# Side-chain choices for a nanobody against a BrnT family toxin

The target is a bacterial BrnT family toxin: MDFDWALFQGQGVTVEEVSESFEDPFCIRLLPDRGAIAEHSRYFCLGMTLRGKGVFSVYSTNGKQVKVLAARTMAEEETFFYNRKAREYL

The starting binder is a 116-residue nanobody: QLQLVESGGGLVQAGGSLRLSCTASGSTIGMGWFRQGPGKEREFVAYIYTGFMITFYADSVKGRFTISRDNAKNTLYLQMNSLKSEDTAVYYCAADTLENVQPYVWGKGTRVTVSS

The predicted pose of the binder on its target:
Amino acid sequence: MDFDWALFQGQGVTVEEVSESFEDPFCIRLLPDRGAIAEHSRYFCLGMTLRGKGVFSVYSTNGKQVKVLAARTMAEEETFFYNRKAREYL
Amino acid sequence: QLQLVESGGGLVQAGGSLRLSCTASGSTIGMGWFRQGPGKEREFVAYIYTGFMITFYADSVKGRFTISRDNAKNTLYLQMNSLKSEDTAVYYCAADTLENVQPYVWGKGTRVTVSS
Repeated sequence: MDFDWALFQGQGVTVEEVSESFEDPFCIRLLPDRGAIAEHSRYFCLGMTLRGKGVFSVYSTNGKQVKVLAARTMAEEETFFYNRKAREYL
Repeated sequence: QLQLVESGGGLVQAGGSLRLSCTASGSTIGMGWFRQGPGKEREFVAYIYTGFMITFYADSVKGRFTISRDNAKNTLYLQMNSLKSEDTAVYYCAADTLENVQPYVWGKGTRVTVSS
């Protein structure tokens, strides 16, 4: 995956951990409905690192490059949501 | 179902200030403000992601408005300074949740009137 880290602000997560979370086969990618801000679409990614650390990221993309704006560890509710969705695919 | 309750709207003279509040009944992944002026379509004002210090503003309000969030109170704020007549609108709180990223969950709105 091709990343742009120029604007990245991480909170308790590294660039490597964020990269790993995007490669998680069970990652959940969410699209908010933005209406007036659709041209600046913001996406959310819930993914696990190889060591099992939950990462929540905010990103944009042009279809080829992912610009990660911010990332942090998953909150408890986000981890719960991730685990429930992962079970649905097993 | 997530509920959003706005407050703080009112009548203010141009150049004045108001602070809007929006309390959420549950967890959000982001919150923001939109507004709809008389005879206009709803437009974006500002947005903040929950748990981050990253904010976005419409060009028309940059430098005058400040969005912030008190995570302990689950409350979003919009500090509006140097108000102009064109800021007159109904202001709507909006939220993204894990269950409801599309579409936004909306509040009922709070009216702001800026008089000359």

The site centres on target strands carrying hydrophobic Leu30, Phe44, Leu46, Phe56, Val58 and Leu69, alongside Arg42 and Arg72. A helix contributes Glu77, Glu78 and Phe81, while loops supply Gln11 and much of the stretch from Leu31 to His40. Numbering is sequential along each chain and follows no antibody scheme.

All structures and shifts in binding described here are computed, and none has been checked by experiment. Each design modifies the incumbent, the best design so far, and is compared with it.

## 1. Y49I+Q102L

Y49I+Q102L is predicted to be harmless but no improvement, so the start remains the incumbent. Binder Tyr49 lies against target Arg42, Phe44 and Val58, whereas the smaller isoleucine reaches only Val58. Leu102 keeps target Pro32 and Asp33 but leaves Leu31. Elsewhere, binder Thr50 loses its backbone hydrogen bond to target Arg72. New contacts, including binder Tyr104 against target Arg42, may offset these losses.

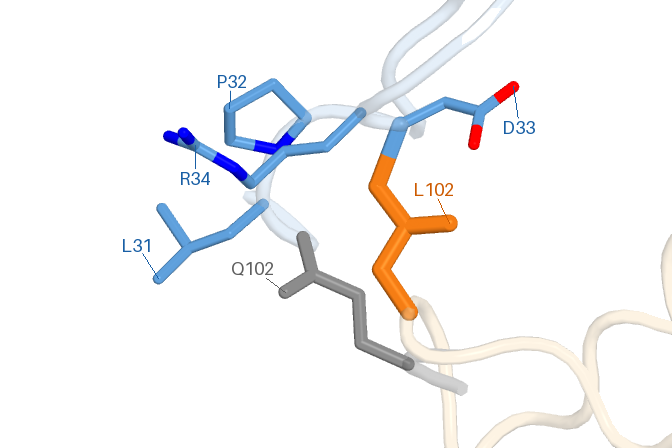
Q102L is shown near target Leu31, Pro32 and Asp33, with the old side chain gray, the new one orange and target residues blue. Throughout, dashed lines are the polar contacts of just the one model drawn; some don't hold up in repeat predictions, and the text doesn't count them.

## 2. G51Y+L98F

The prediction for G51Y+L98F is harmful. In the incumbent, the Gly51 backbone hydrogen-bonds to target Gln11, and Leu98 rests on target Glu78 and Phe81. Both replacements add bulk, and losing glycine also restricts the backbone. The variant cannot be placed reliably on the target, so crowding is only a possible explanation.

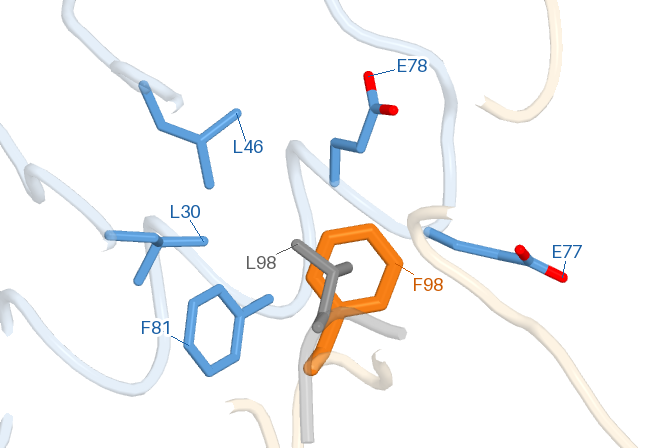
L98F appears with target Leu30, Leu46, Glu77, Glu78 and Phe81.

## 3. Y49F+G51D

Y49F+G51D is predicted to be harmful. Phenylalanine keeps the ring that meets target Arg42, Phe44 and Val58 but drops the hydroxyl, while aspartate puts a charge where the binder's backbone approaches target Gln11. No dependable pose emerges, and either change could be responsible.

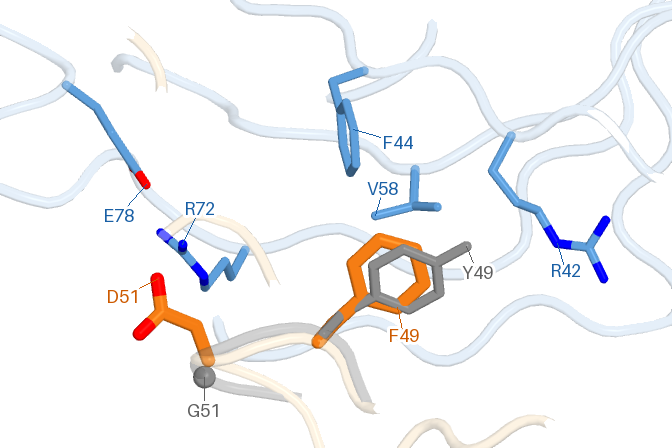
Y49F+G51D is laid onto the incumbent's pose beside target Arg42, Phe44, Val58, Arg72 and Glu78.

## 4. Q102L

On its own, Q102L is predicted to be harmful. Binder Gln102 lies along target Leu31, Pro32 and Asp33, a loop that may suit a polar amide better than a hydrocarbon, although the variant's placement is uncertain. The same change is tolerated alongside Y49I in design 1, so its cost seems to depend on context.

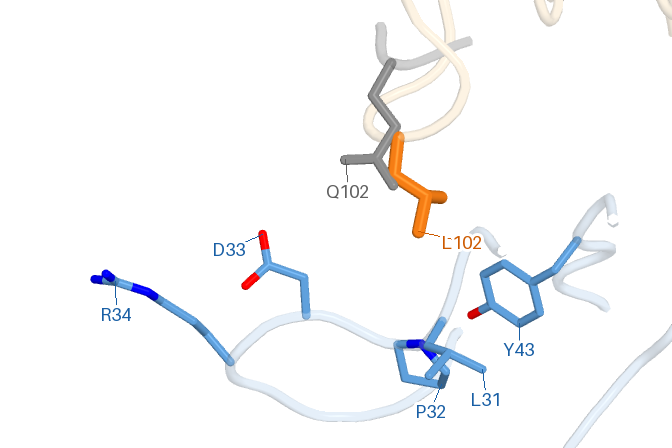
Q102L is drawn with target Leu31, Pro32, Asp33, Arg34 and Tyr43.

## 5. Y49D+I54D

Together, Y49D+I54D are predicted to be harmful. The incumbent's Tyr49 covers target Arg42, Phe44 and Val58, and its Ile54 touches target Ala70. The variant has no trustworthy pose, but burying carboxylates on this largely nonpolar surface would plausibly be costly, even with an arginine nearby.

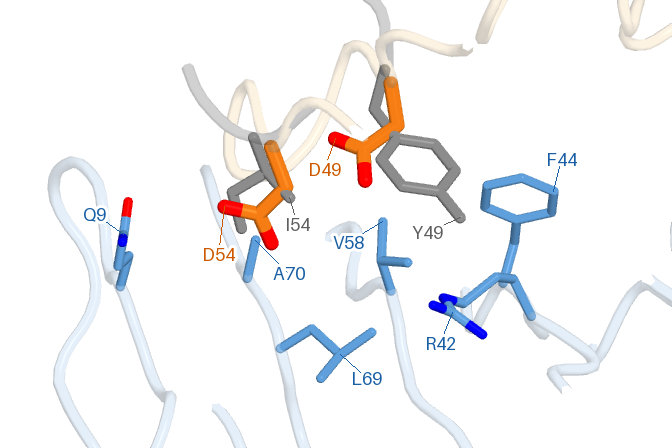
Y49D+I54D is overlaid on the incumbent's pose near target Arg42, Phe44, Val58, Leu69 and Ala70.

## 6. I54L

I54L is predicted to be helpful and joins the incumbent. Where isoleucine touches target Ala70, leucine meets target Val58 and Leu69. The two side chains are the same size, but leucine branches farther from the backbone, which probably lets it fit against these larger hydrophobic partners.

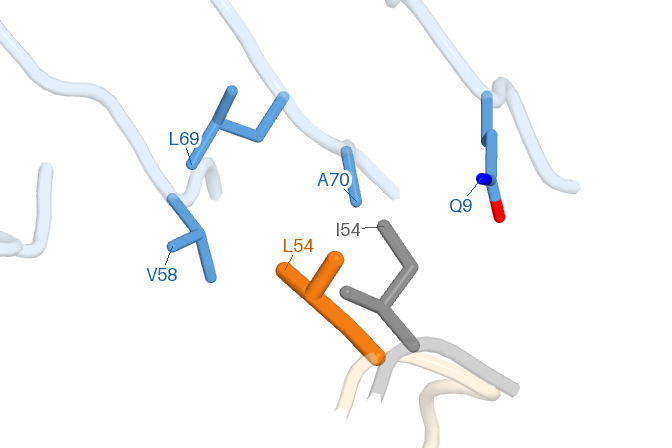
I54L is shown among target Gln9, Val58, Leu69 and Ala70.

## 7. D96E

D96E is predicted to be strongly helpful and is carried forward with Leu54. Binder Asp96 only grazes target Phe44, whereas glutamate settles against it. The charge stays the same, so the likely benefit is reach: an extra methylene brings more of the side chain up to the aromatic ring.

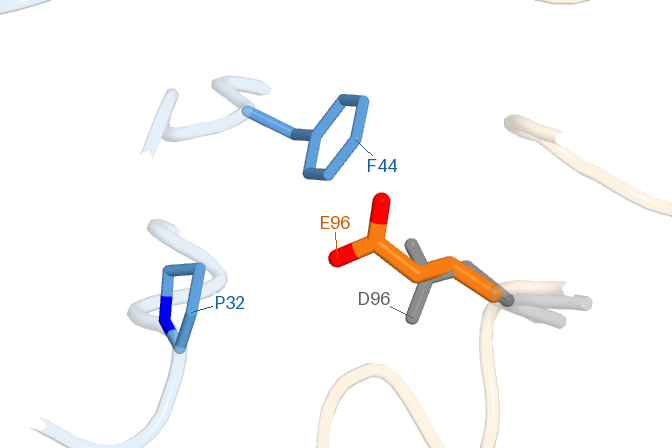
D96E appears beside target Pro32 and Phe44.

## 8. F52V+L98H

For F52V+L98H, the predicted effect is very harmful. The incumbent's Phe52 spans target Phe56, Val58, Ala70, Ala71 and Arg72, while its Leu98 sits among target Leu46, Glu77, Glu78 and Phe81. Valine is much smaller than phenylalanine, and histidine more polar than leucine. Both patches may suffer, though the model gives no reliable arrangement to inspect.

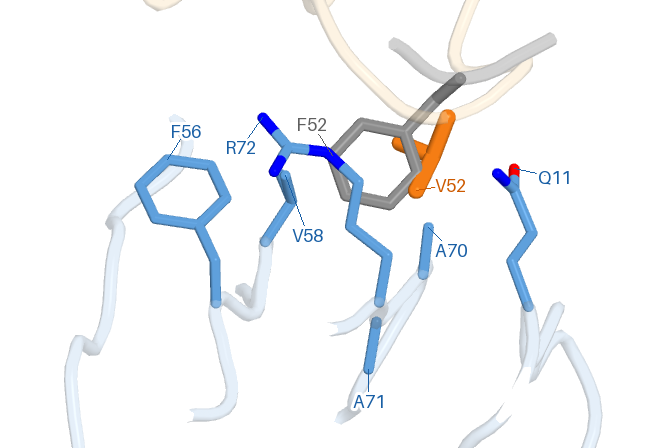
F52V is superimposed on the incumbent's pose with target Phe56, Val58, Ala70, Ala71 and Arg72.

## 9. L98M

L98M is predicted to be harmful. Methionine retains target Glu78 and Phe81 and reaches Leu30, but gives up Leu46 and Glu77. Hydrophobicity alone seems insufficient here, and compact, branched leucine probably fills the space beside the helix better than a flexible chain.

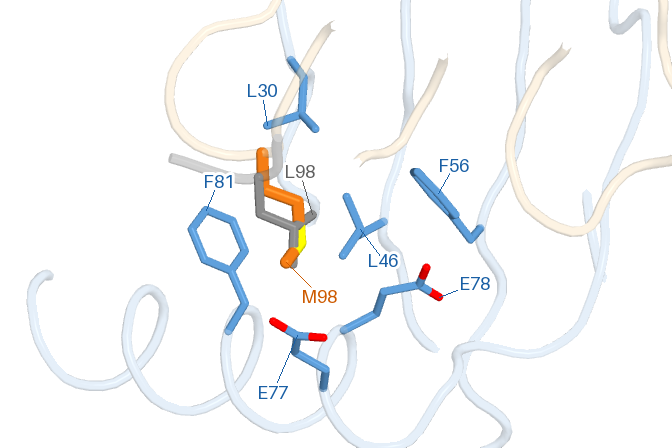
L98M is drawn among target Leu30, Leu46, Glu77, Glu78 and Phe81.

## 10. F52L

The change F52L comes out as harmful in the prediction. Leucine preserves most of the ring's contacts but falls short of target Val58. Farther away, binder Leu98 loses target Leu46 and binder Glu99 loses target Phe81, although binder Ser27 gains packing against target Glu77. The broad ring may help seat the whole binding face.

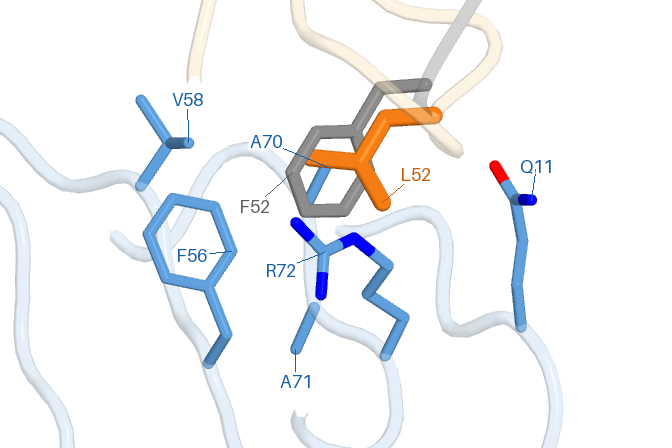
F52L is shown against target Phe56, Val58, Ala70, Ala71 and Arg72.

## 11. V101F

V101F is predicted to be harmful. Valine touches target Leu30 and Phe44, and phenylalanine trades Phe44 for Pro32. Binder Glu96 also loses target Phe44, and binder Phe56 leaves target Arg42. Fresh contacts, including a hydrogen bond from binder Tyr49 to that arginine, do not compensate. The larger ring appears to disturb its neighbours' packing.

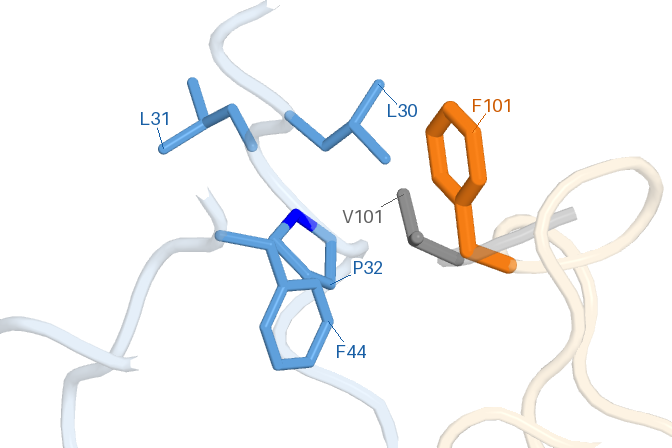
V101F appears with target Leu30, Leu31, Pro32 and Phe44.

## 12. T50S

A harmful effect is predicted for T50S. Both residues make the same backbone hydrogen bond to target Arg72, so the contacts do not explain the result. Threonine's extra methyl group might help hold the binder's loop in shape.

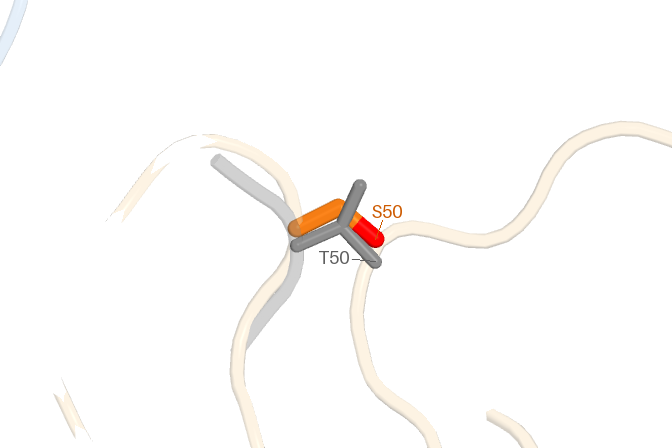
T50S is shown with no target residue close enough to draw.

## 13. Y49M

Y49M is predicted to be very harmful. Methionine keeps target Phe44 and Val58 but loses Arg42, and a new salt bridge from binder Glu96 to that arginine does not rescue the design. Tyrosine's flat ring may be better at covering the arginine and the hydrophobic patch together, although design 1 shows that its loss can be tolerated in another setting.

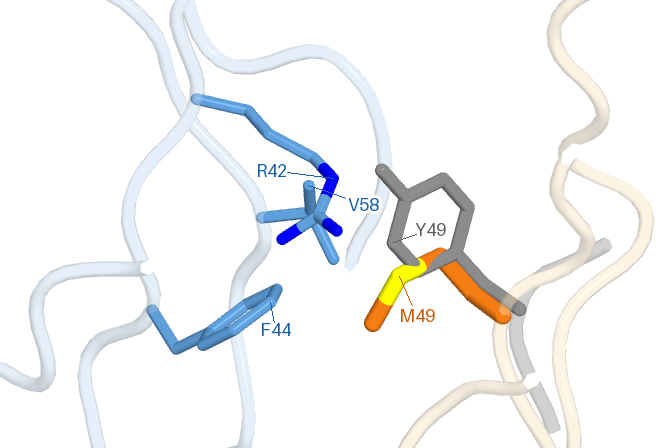
Y49M is drawn beside target Arg42, Phe44 and Val58.

## 14. Y49I+V101M

The pair Y49I+V101M is predicted to be severely harmful. Binder position 49 loses target Arg42, while positions 101 and 96 both lose target Phe44. The backbone hydrogen bond from binder Thr50 to target Arg72 also disappears. Thinner contact across the strands is a plausible cause, but the two changes cannot be separated.

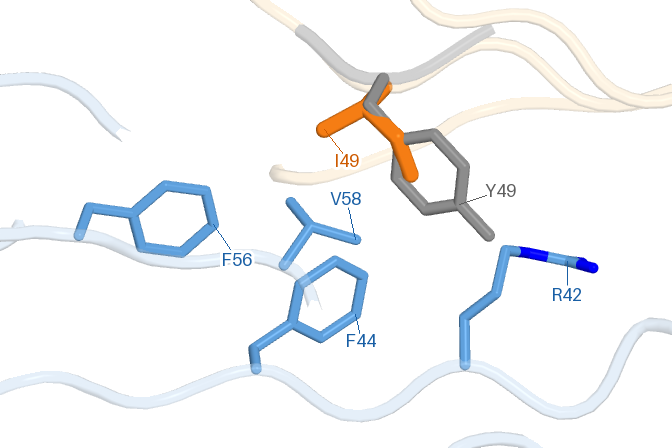
Y49I is shown with target Arg42, Phe44, Phe56 and Val58.

## 15. Y49I+M53G

Y49I+M53G is predicted to be very harmful. Ile49 retains only target Phe44. Binder Met53 merely brushes target Gln9 and Gln11, and glycine makes no lasting contact. Binder Tyr47 and Glu96 engage target Arg42, but the backbone hydrogen bonds to target Arg72 and Gln11 are lost. A smaller side chain at 49 and a flexible glycine at 53 may together unsettle this loop.

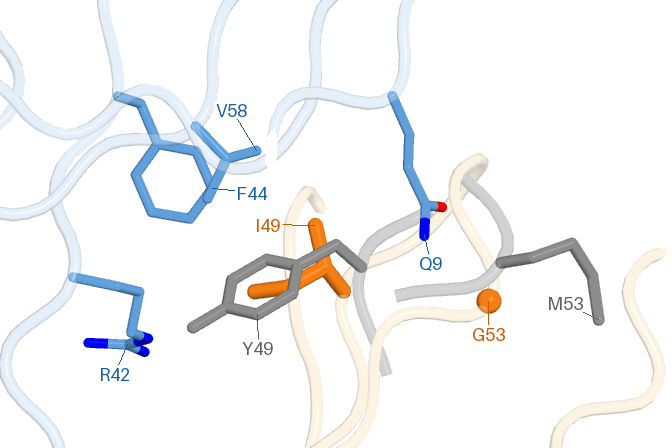
Y49I+M53G appears near target Gln9, Arg42, Phe44 and Val58.

## 16. S27H+E99Y

S27H+E99Y is predicted to be helpful, and both changes enter the incumbent. Binder Ser27 hydrogen-bonds to target Glu77, whereas histidine lies against both Glu77 and Glu78 and hydrogen-bonds to the latter. Tyr99 gives up glutamate's salt bridge with target Arg84 but stays on target Phe81, now offering an aromatic ring. Binder Val101 also gains target Leu31, and the backbones of binder Gln102 and target Asp33 form a hydrogen bond. Fuller coverage of the helix may explain the gain, though neither change is tested alone.

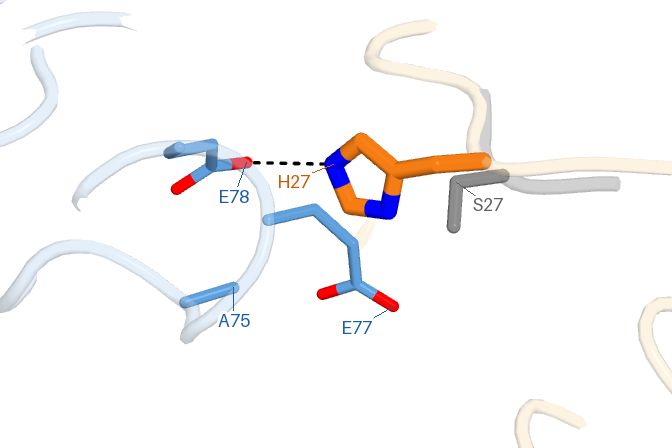
S27H is drawn beside target Ala75, Glu77 and Glu78.

## What the target wants from a binder

The best design overall carries S27H+I54L+D96E+E99Y and is predicted to bind far better than the start, with a confidently modelled interface.

Its sequence is: QLQLVESGGGLVQAGGSLRLSCTASGHTIGMGWFRQGPGKEREFVAYIYTGFMLTFYADSVKGRFTISRDNAKNTLYLQMNSLKSEDTAVYYCAAETLYNVQPYVWGKGTRVTVSS

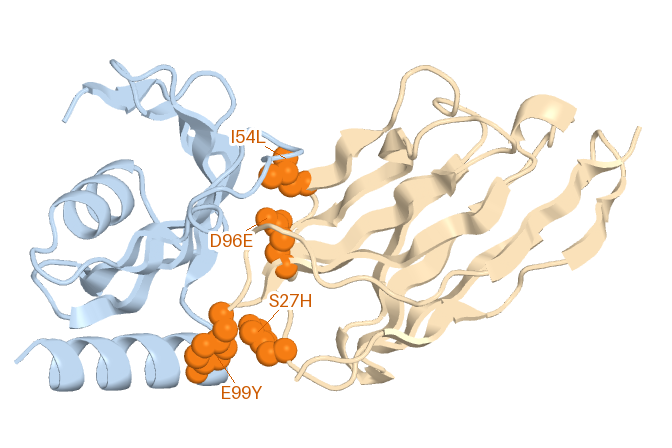
The whole final complex shows the target in pale blue, the binder in pale orange and the side chains of S27H+I54L+D96E+E99Y as orange spheres.

Over the target's strands, the predictions favor aromatic Tyr49 and Phe52 on the binder, supported by leucine at 54, compact valine at 101 and a glutamate at 96 long enough to reach target Phe44. They also favor keeping binder Thr50 and Gly51, whose backbones bond to target Arg72 and Gln11.

Against the target's helix, they favor the binder's branched Leu98, with His27 and Tyr99 taken as a pair. Along the target's loop, they favor polar Gln102, which in the final model hydrogen-bonds to the backbone of target Asp33, Glu39 and His40.

The predictions generally disfavor removing the binder's rings at 49 and 52, enlarging 101, or replacing Leu98 or Thr50. Aspartates at 49 and 54 and replacements for Gly51 also look unfavorable, though that evidence comes only from paired changes. Shape appears to matter as much as hydrophobicity, and contacts gained elsewhere seldom make up for lost packing on the strands.